Engineer: The target is the iron dicitrate transport regulator FecR from Sphingomonadaceae.

Target sequence: MTDQLPPRVFRRRGRRALRRMTDRQRAIFWAIRLEEISYPELAERHGISADEVQAEFAAALKIFLRTLREPDPSWQRLWPW

Starting nanobody, numbered sequentially: EVQLVESGGGLVQPGRSLTLSCAASGFSISNKVLGWYRQAPGKQRELVAAIEGSITLYADSVKGRFTISRDNAKNSIYLQMNSLRPEDTALYYCAIHHDEGGGGYAKNYMIYWGQGTQVTVSS

Computed backbone of the complex, before any changes:
């Protein structure tokens, strides 16, 4: 987790990041980050190579970090207005 | 050729600190997702810390103890490890997440790895 964002903002942007991932990316990201499931096991579960699991995780991580960096829309700062 | 060389590992007592360094050559670390991973005996390689721009992400087990940083001018990545615990014992890898020209395709995303530096925390 990052110490640079208030927990509420981190959770909001984290949820947004997860919505931006493909279903496969989200599943792999969750499994590696939170469930400690091995790359070979994920490769078997998803019917892809271990290299492809790493690529999907890298893509998901990039989406996650880029989304955390984005400022909230102006309407969000005025919520609930 | 892309090369990543880690250094700074060693044997230390619990509660001590180490700083890991990773020197990259063959391409720029600017605008890349950069990370440190570790692999303990019998476990899978896990993400410890990642950085892109000014945003950092840490594993829960190291939050508050480890700090990732980078120096674009030296093309280098760092991990400051404080309050080390025996469970931090692992082979630590520097990683650069590379995107071959963007796009949404996973096969255009690669992770470049160093050879690793051993950290052993033992009383």
């Amino acid at each position: 987790m990052t110490d640079q964002l208030p927990p509420r903002v981190f959770r909001r942007r984290g949820r947004r990041a997860l919505r931006r991932m493909t279903d496969r990316q989200r599943a792999i990201f969750w499994a590696i980050r939170l469930e400690e499931i091995s790359y070979p096991e994920l490769a078997e579960r998803h019917g892809i190579s271990a290299d492809e699991v790493q690529a999907e995780f890298a893509a998901a991580l990039k989406i996650f970090l880029r989304t955390l960096r984005e400022p909230d829309p102006s309407w969000q700062r005025l919520w609930p207005w | 050729e892309v090369q990543l060389v880690e250094s700074g590992g060693g044997l230390v007592q619990p509660g001590r600190s180490l700083t890991l360094s990773c020197a990259a050559s063959g391409f720029s670390i600017s605008n890349k997702v950069l990370g440190w991973y570790r692999q303990a005996p019998g476990k899978q390689r896990e993400l410890v810390a990642a950085i892109e721009g000014s945003i950092t992400l840490y594993a829960d087990s190291v939050k508050g103890r480890f700090t990732i940083s980078r120096d674009n001018a030296k093309n280098s990545i760092y991990l400051q490890m404080n309050s080390l615990r025996p469970e931090d014992t692992a082979l630590y890898y520097c990683a650069i997440h590379h995107d071959e020209g963007g796009g949404g395709y996973a096969k255009n995303y690669m992770i470049y790895w160093g050879q690793g530096t051993q950290v052993t925390v033992s009383s």

Analyst: All structures and binding effects here are computed predictions, with no experimental measurements behind them.

Engineer: Taking that nanobody as the working design, does L57M help or hurt?

Analyst: It is predicted to hurt. Leu57, in the binder's CDR2, rests against the target's Met1, Phe10, Arg33, Phe64 and Leu65. Flexible methionine may fit this largely hydrophobic patch less well, but the variant has no reliable pose to confirm that.

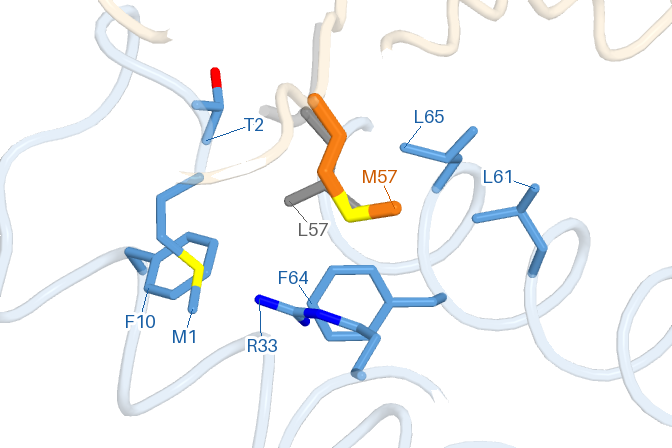
L57M near target Phe10, Arg33, Phe64 and Leu65, with the old side chain gray, the new one orange and target residues blue. These views use one predicted model apiece and draw its polar contacts as dashes; some don't hold up in repeat predictions, and the text doesn't count them.

Engineer: Is V33W/Y109I predicted to improve on the working design?

Analyst: No, it is a large step backward. Val33 in CDR1 touches target Leu61, Lys62 and Leu65, while Tyr109 in CDR3 covers target Ala55, Ala58, Ala59 and Lys62. The new contacts are uncertain. Tryptophan may crowd the helix, though either swap could be responsible.

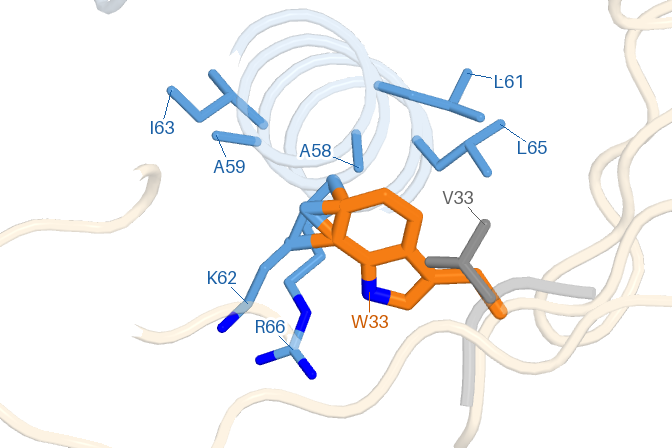
V33W beside target Leu61, Lys62 and Leu65.

Engineer: Does E52D give FecR a stronger partner?

Analyst: Yes, a stronger predicted partner, and it becomes the working design. Glu52 in CDR2 lies against target Leu65 and forms a salt bridge with Arg66. Aspartate keeps both and also pairs with target Arg69, so the shorter side chain seems to place its charge better. Binder Trp113 loses its hydrogen bond to target Gln54.

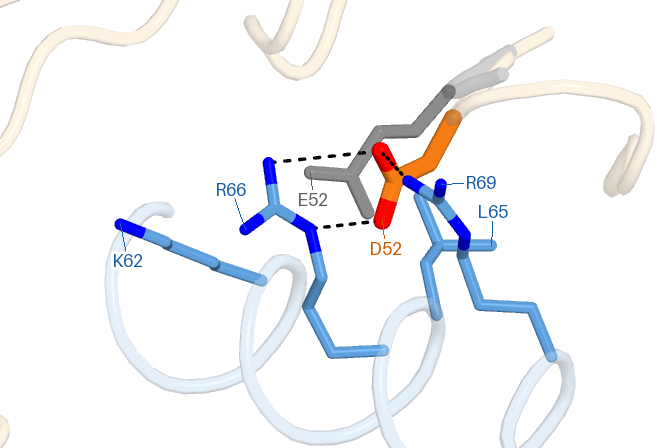
E52D with target Leu65, Arg66 and Arg69.

Engineer: Does H97L help or hurt?

Analyst: It hurts predicted binding. Leucine touches target Ala58 and Leu61 just as this CDR3 histidine does. Elsewhere, however, binder Tyr37 loses target Phe57 and binder Leu57 loses target Phe10, suggesting that the change of shape shifts how the nanobody sits.

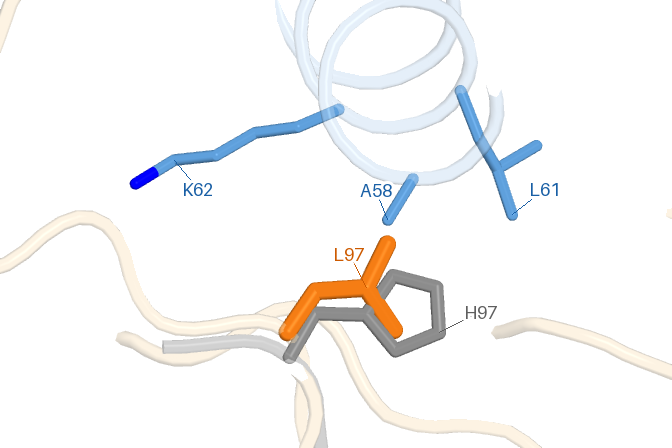
H97L facing target Ala58, Leu61 and Lys62.

Engineer: Is D52I/G104T expected to be an improvement?

Analyst: No, a step backward. Ile52 contacts target Leu65, Arg66 and Arg69 but cannot form aspartate's salt bridges, and binder Leu57 loses target Phe10. Position 104 in CDR3 has no lasting contact either way. The missing charge is the likelier cause, though this trial does not isolate it.

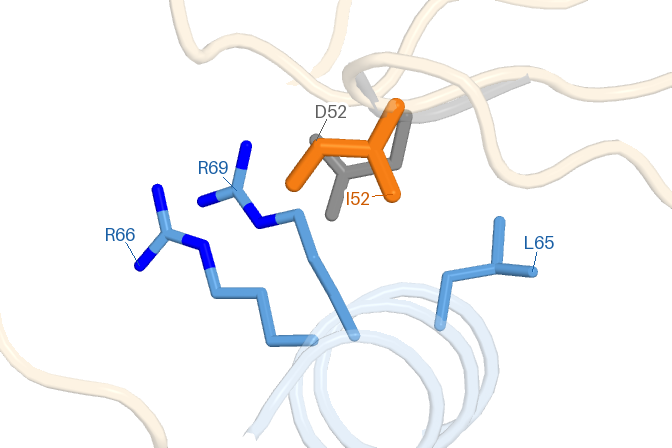
D52I alongside target Leu65, Arg66 and Arg69.

Engineer: Does M110K make a stronger partner?

Analyst: No, an equivalent one in the prediction, so Met110 stays. Neither side chain at this CDR3 position consistently reaches FecR. The salt bridge from binder Asp99 to target Lys62 disappears without an evident net cost.

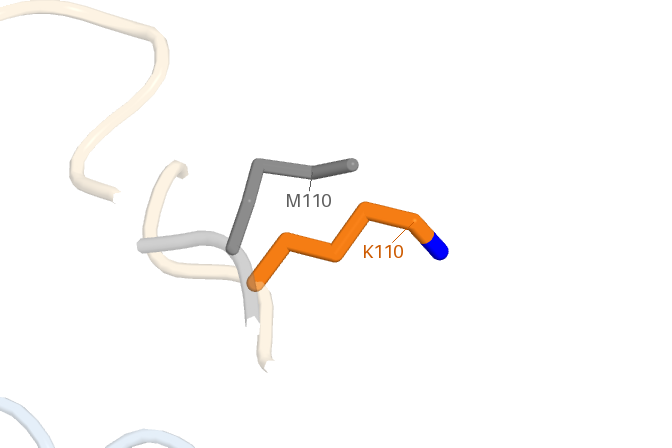
M110K, with no target residue close enough to draw.

Engineer: Does I55H/T56L help or hurt?

Analyst: It is predicted to hurt badly. In CDR2, Ile55 leans on target Leu68 and Arg69, while Thr56 only grazes target Gln4. The variant cannot be placed with confidence. The more polar histidine may replace isoleucine's packing poorly, but Leu56 could contribute too.

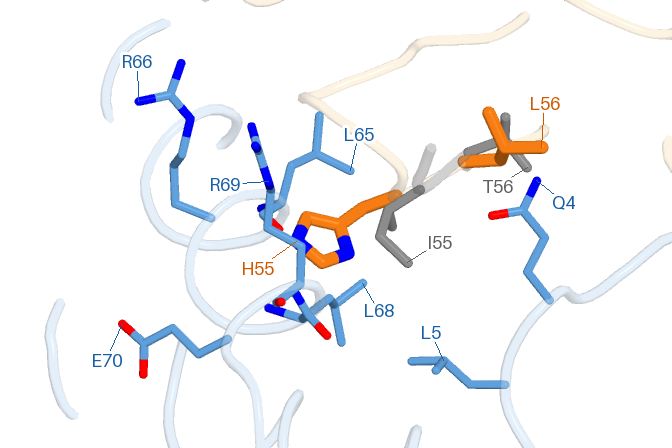
I55H/T56L laid onto the earlier design's pose, near target Gln4, Leu68 and Arg69.

Engineer: Is D52E/I55V a predicted improvement?

Analyst: No, a long step backward. Glu52 still touches target Leu65 and Arg66 but makes neither salt bridge, and the backbone hydrogen bond between binder Asn31 and target Arg66 goes. Val55 retains target Leu68 and Arg69 with less bulk. Glutamate already ranks below aspartate on its own, so it probably explains part of the drop.

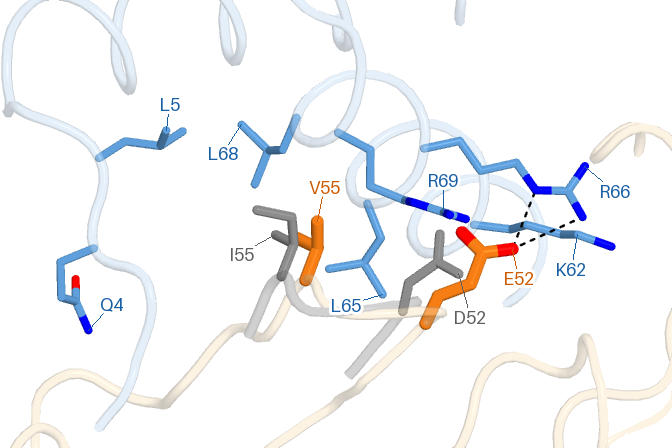
D52E/I55V with target Leu65, Arg66, Leu68 and Arg69.

Engineer: Would V33L/I55R give the target a stronger partner?

Analyst: No, a much weaker one by prediction, with no dependable pose. Leucine adds bulk where Val33 meets target Leu61, Lys62 and Leu65. Arginine brings a positive charge to where Ile55 meets target Leu68 and Arg69. Crowding and charge repulsion are both plausible.

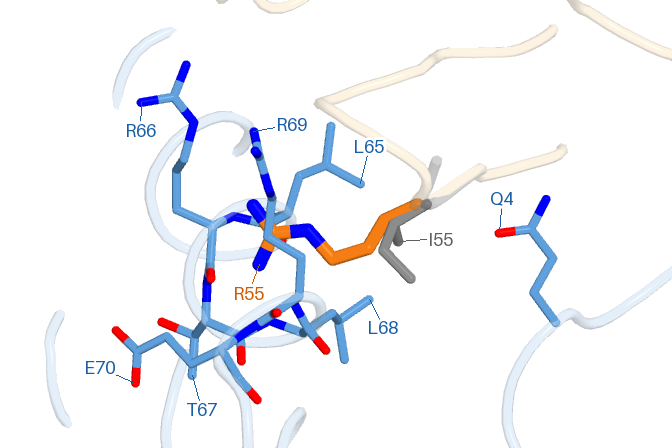
I55R laid onto the earlier design's pose, near target Arg66, Leu68 and Arg69.

Engineer: Does G53S/G104D help or hurt?

Analyst: It hurts in the model. In CDR2, Ser53 settles against target Arg69, which glycine only brushes, and position 104 still has no stable contact. These contacts do not explain the loss. Either loop might need glycine's backbone freedom.

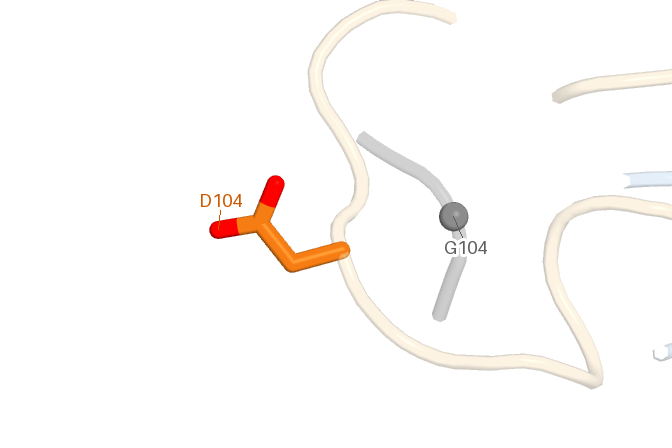
G104D, with the old binder laid onto the new pose and no target residue near enough to draw.

Engineer: Is H97F/I111L predicted to improve on the working design?

Analyst: No, it is a major step backward. His97 meets target Ala58 and Leu61, and Ile111, also in CDR3, meets target Gln54 and Ala58. No trustworthy pose emerges for the variant. Both replacements are hydrophobic, so that property alone seems insufficient along this stretch of helix.

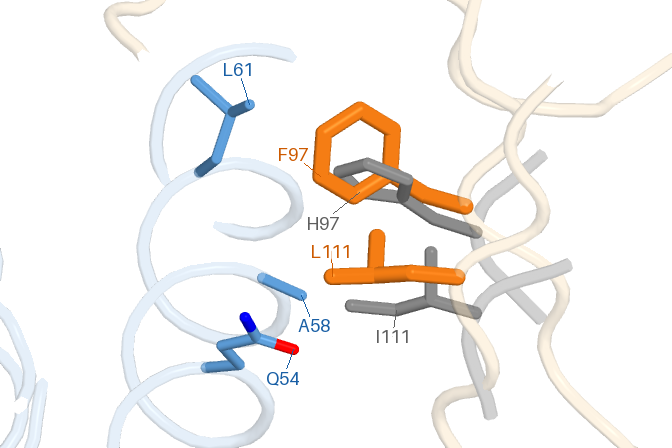
H97F/I111L opposite target Gln54, Ala58 and Leu61.

Engineer: Does I55Y make a stronger partner?

Analyst: No, a weaker predicted one. Tyrosine keeps isoleucine's contacts with target Leu68 and Arg69 and also reaches Asp3 and Leu5, but binder Leu57 loses target Phe10. The ring may gain its reach by disturbing neighbouring packing, so touching more residues need not mean a better fit.

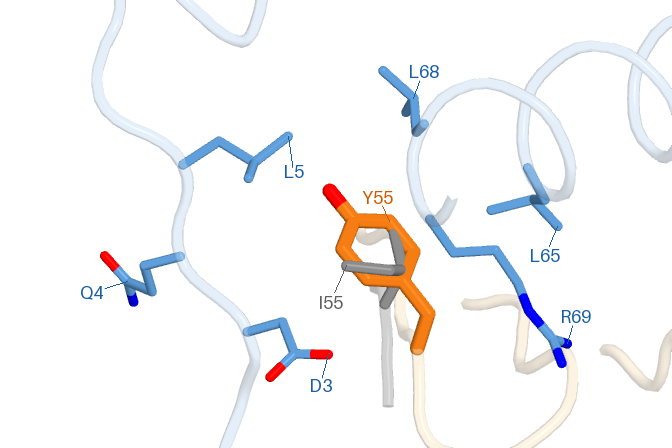
I55Y among target Asp3, Leu5, Leu68 and Arg69.

Engineer: Does L57I/Y58F help or hurt?

Analyst: Neither, as predicted, and the working design stays. Position 57 trades target Phe10, Arg33 and Phe64 for Leu61 and Leu65, perhaps a comparable hydrophobic surface. Tyr58 only skims target Arg33, and phenylalanine skims Met1 and Arg33, so the hydroxyl appears to have little to do.

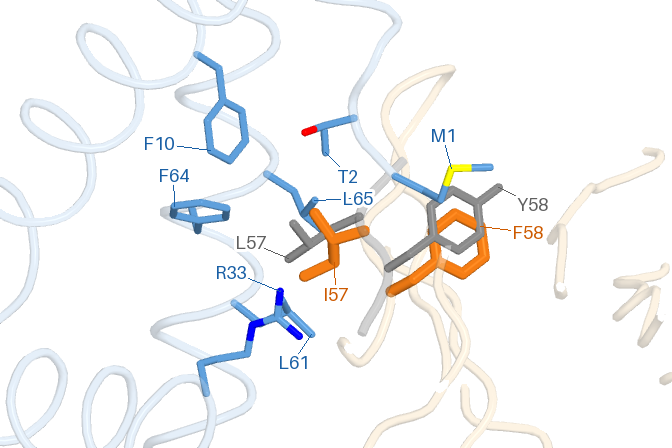
L57I/Y58F near target Phe10, Arg33, Leu61, Phe64 and Leu65.

Engineer: Is K32Y/L57Q expected to be an improvement?

Analyst: No, a step backward. In CDR1, Tyr32 lightly touches target Arg66, whereas lysine has no steady partner. Gln57 keeps target Phe64 and exchanges Phe10 and Arg33 for Leu65 and Leu68. A polar amide among these hydrophobic residues is probably costly, although the swaps are not separated.

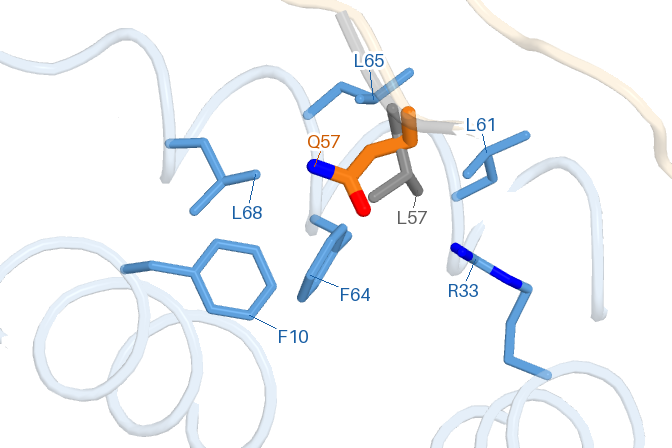
L57Q beside target Phe64, Leu65 and Leu68.

Engineer: Does D99A/I111Q give FecR a stronger partner?

Analyst: No, the modelled binding is weaker. Alanine removes Asp99's salt bridge from CDR3 to target Lys62 and hardly reaches that residue. Gln111 keeps isoleucine's contacts with target Gln54 and Ala58 and adds a hydrogen bond to Gln54. M110K loses the same bridge without a net penalty, so the cost of burying glutamine may also matter.

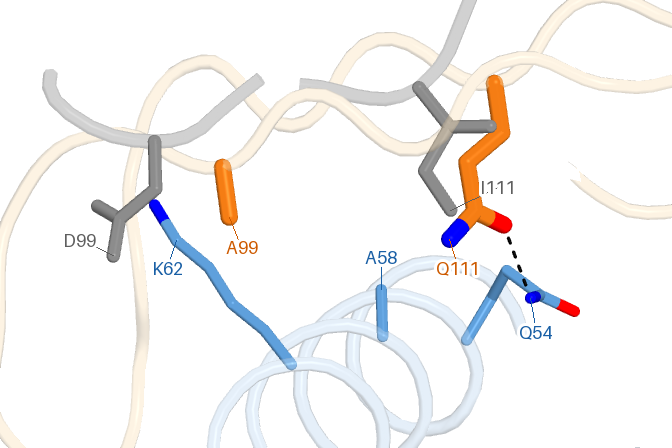
D99A/I111Q with target Gln54, Ala58 and Lys62.

Engineer: Does D52E/I55L help or hurt?

Analyst: It hurts predicted binding greatly and leaves the pose unresolved. Asp52 pairs with target Arg66 and Arg69, and Ile55 sits against Leu68 and that same Arg69. Lengthening the acid while moving the hydrophobic branch may disrupt this shared site.

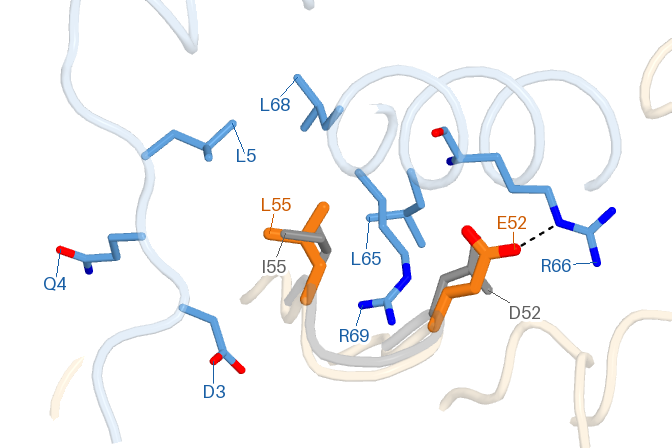
D52E/I55L near target Arg66, Leu68 and Arg69.

Engineer: Is V33D/Y109H a predicted improvement?

Analyst: No, it falls far behind, without a convincing pose. Aspartate puts a charge where Val33 meets target Leu61 and Leu65, which is probably unfavorable despite nearby Lys62. Histidine offers a smaller, polar ring where the working design's Tyr109 touches target Ala59. Either could contribute.

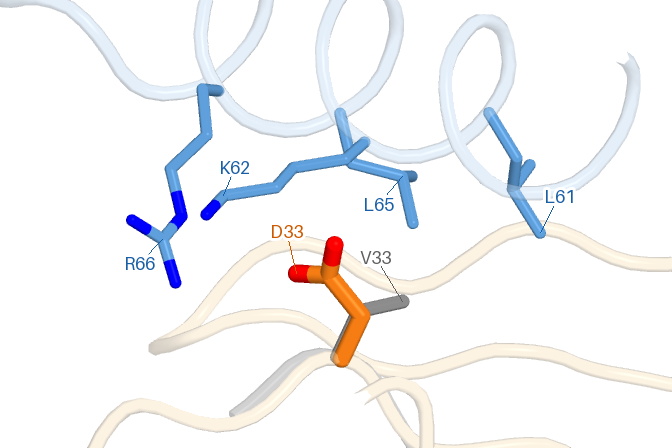
V33D laid onto the earlier design's pose, by target Leu61, Lys62 and Leu65.

Engineer: Does K32E/I111V make a stronger partner?

Analyst: Yes, a stronger predicted partner, and both swaps join the working design. Val111 keeps target Gln54 and releases Ala58, while framework Tyr37 gains a hydrogen bond to that Gln54. Position 32 has no persistent contact before or after. Valine may leave room for the framework to settle, or glutamate may suit the positively charged helix from a distance.

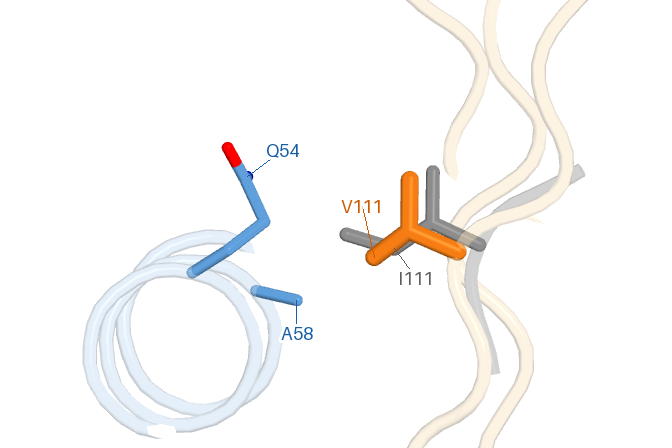
I111V next to target Gln54 and Ala58.

Engineer: Does A50V/Y109F help or hurt?

Analyst: It is predicted to help, and both swaps are kept. Ala50 in CDR2 touches target Leu61, and valine extends to Leu65 too. Phe109 covers target Ala55, Ala58, Ala59 and Lys62 as tyrosine does. Binder Val33 loses target Leu61, and binder Leu57 loses target Arg33. Fuller packing at 50 or a less polar ring over the alanines could explain the gain.

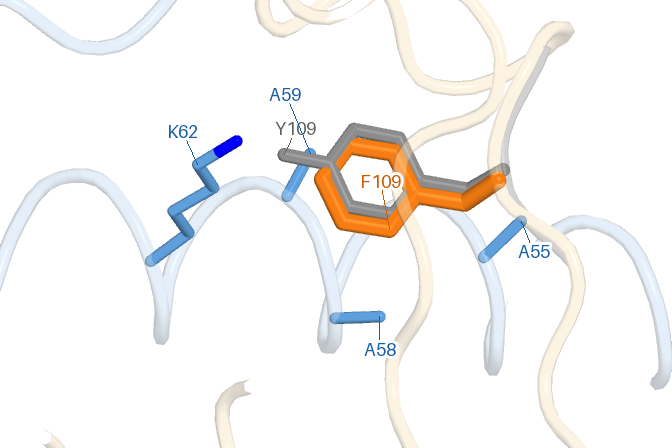
Y109F against target Ala55, Ala58, Ala59 and Lys62.

Engineer: Which design ranks best overall?

Analyst: The one carrying K32E/A50V/E52D/Y109F/I111V. Its predicted binding is far better than the starting nanobody's, and its interface is modelled with confidence.

Its sequence: EVQLVESGGGLVQPGRSLTLSCAASGFSISNEVLGWYRQAPGKQRELVAVIDGSITLYADSVKGRFTISRDNAKNSIYLQMNSLRPEDTALYYCAIHHDEGGGGYAKNFMVYWGQGTQVTVSS

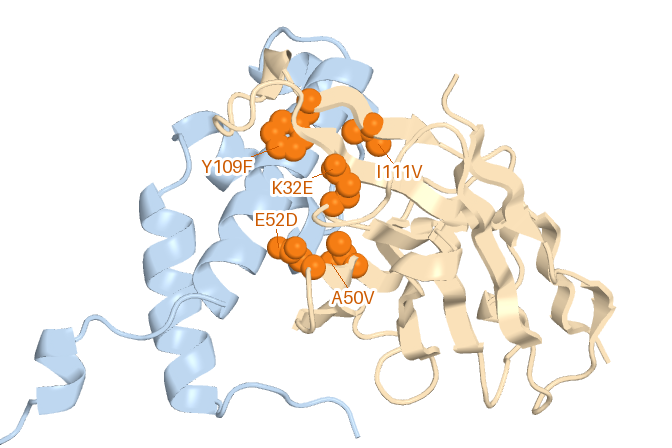
The whole final complex, with the target pale blue, the binder pale orange and side chains that differ from the start as orange spheres.

Engineer: What does this target want from a binder?

Analyst: The predictions favor compact hydrophobic side chains along the target's helical face. Binder Leu47 meets target Phe57 and Leu61, Val50 meets Leu61 and Leu65, Leu57 meets Phe64 and Leu65, and Ile55 meets Leu68 and Arg69. Beside these, they favor a short acid at binder position 52 to pair with target Arg66 and Arg69, the only gain traced to a single swap.

In CDR3, the favored design has His97 against target Ala58 and Leu61, Asp99 paired with target Lys62, Phe109 over the alanine patch, and a small Val111 beside target Gln54, which hydrogen-bonds to framework Tyr37 and Arg45.

The predictions disfavor glutamate at binder position 52, tyrosine at 55, methionine at 57 and leucine at 97. Every variant that replaces Ile55 ranks lower. With less certainty, because the swaps come in pairs, they also argue against bulk or charge at 33, glutamine at 57 or 111, removing the acids at 52 and 99, and replacing the glycines at 53 and 104.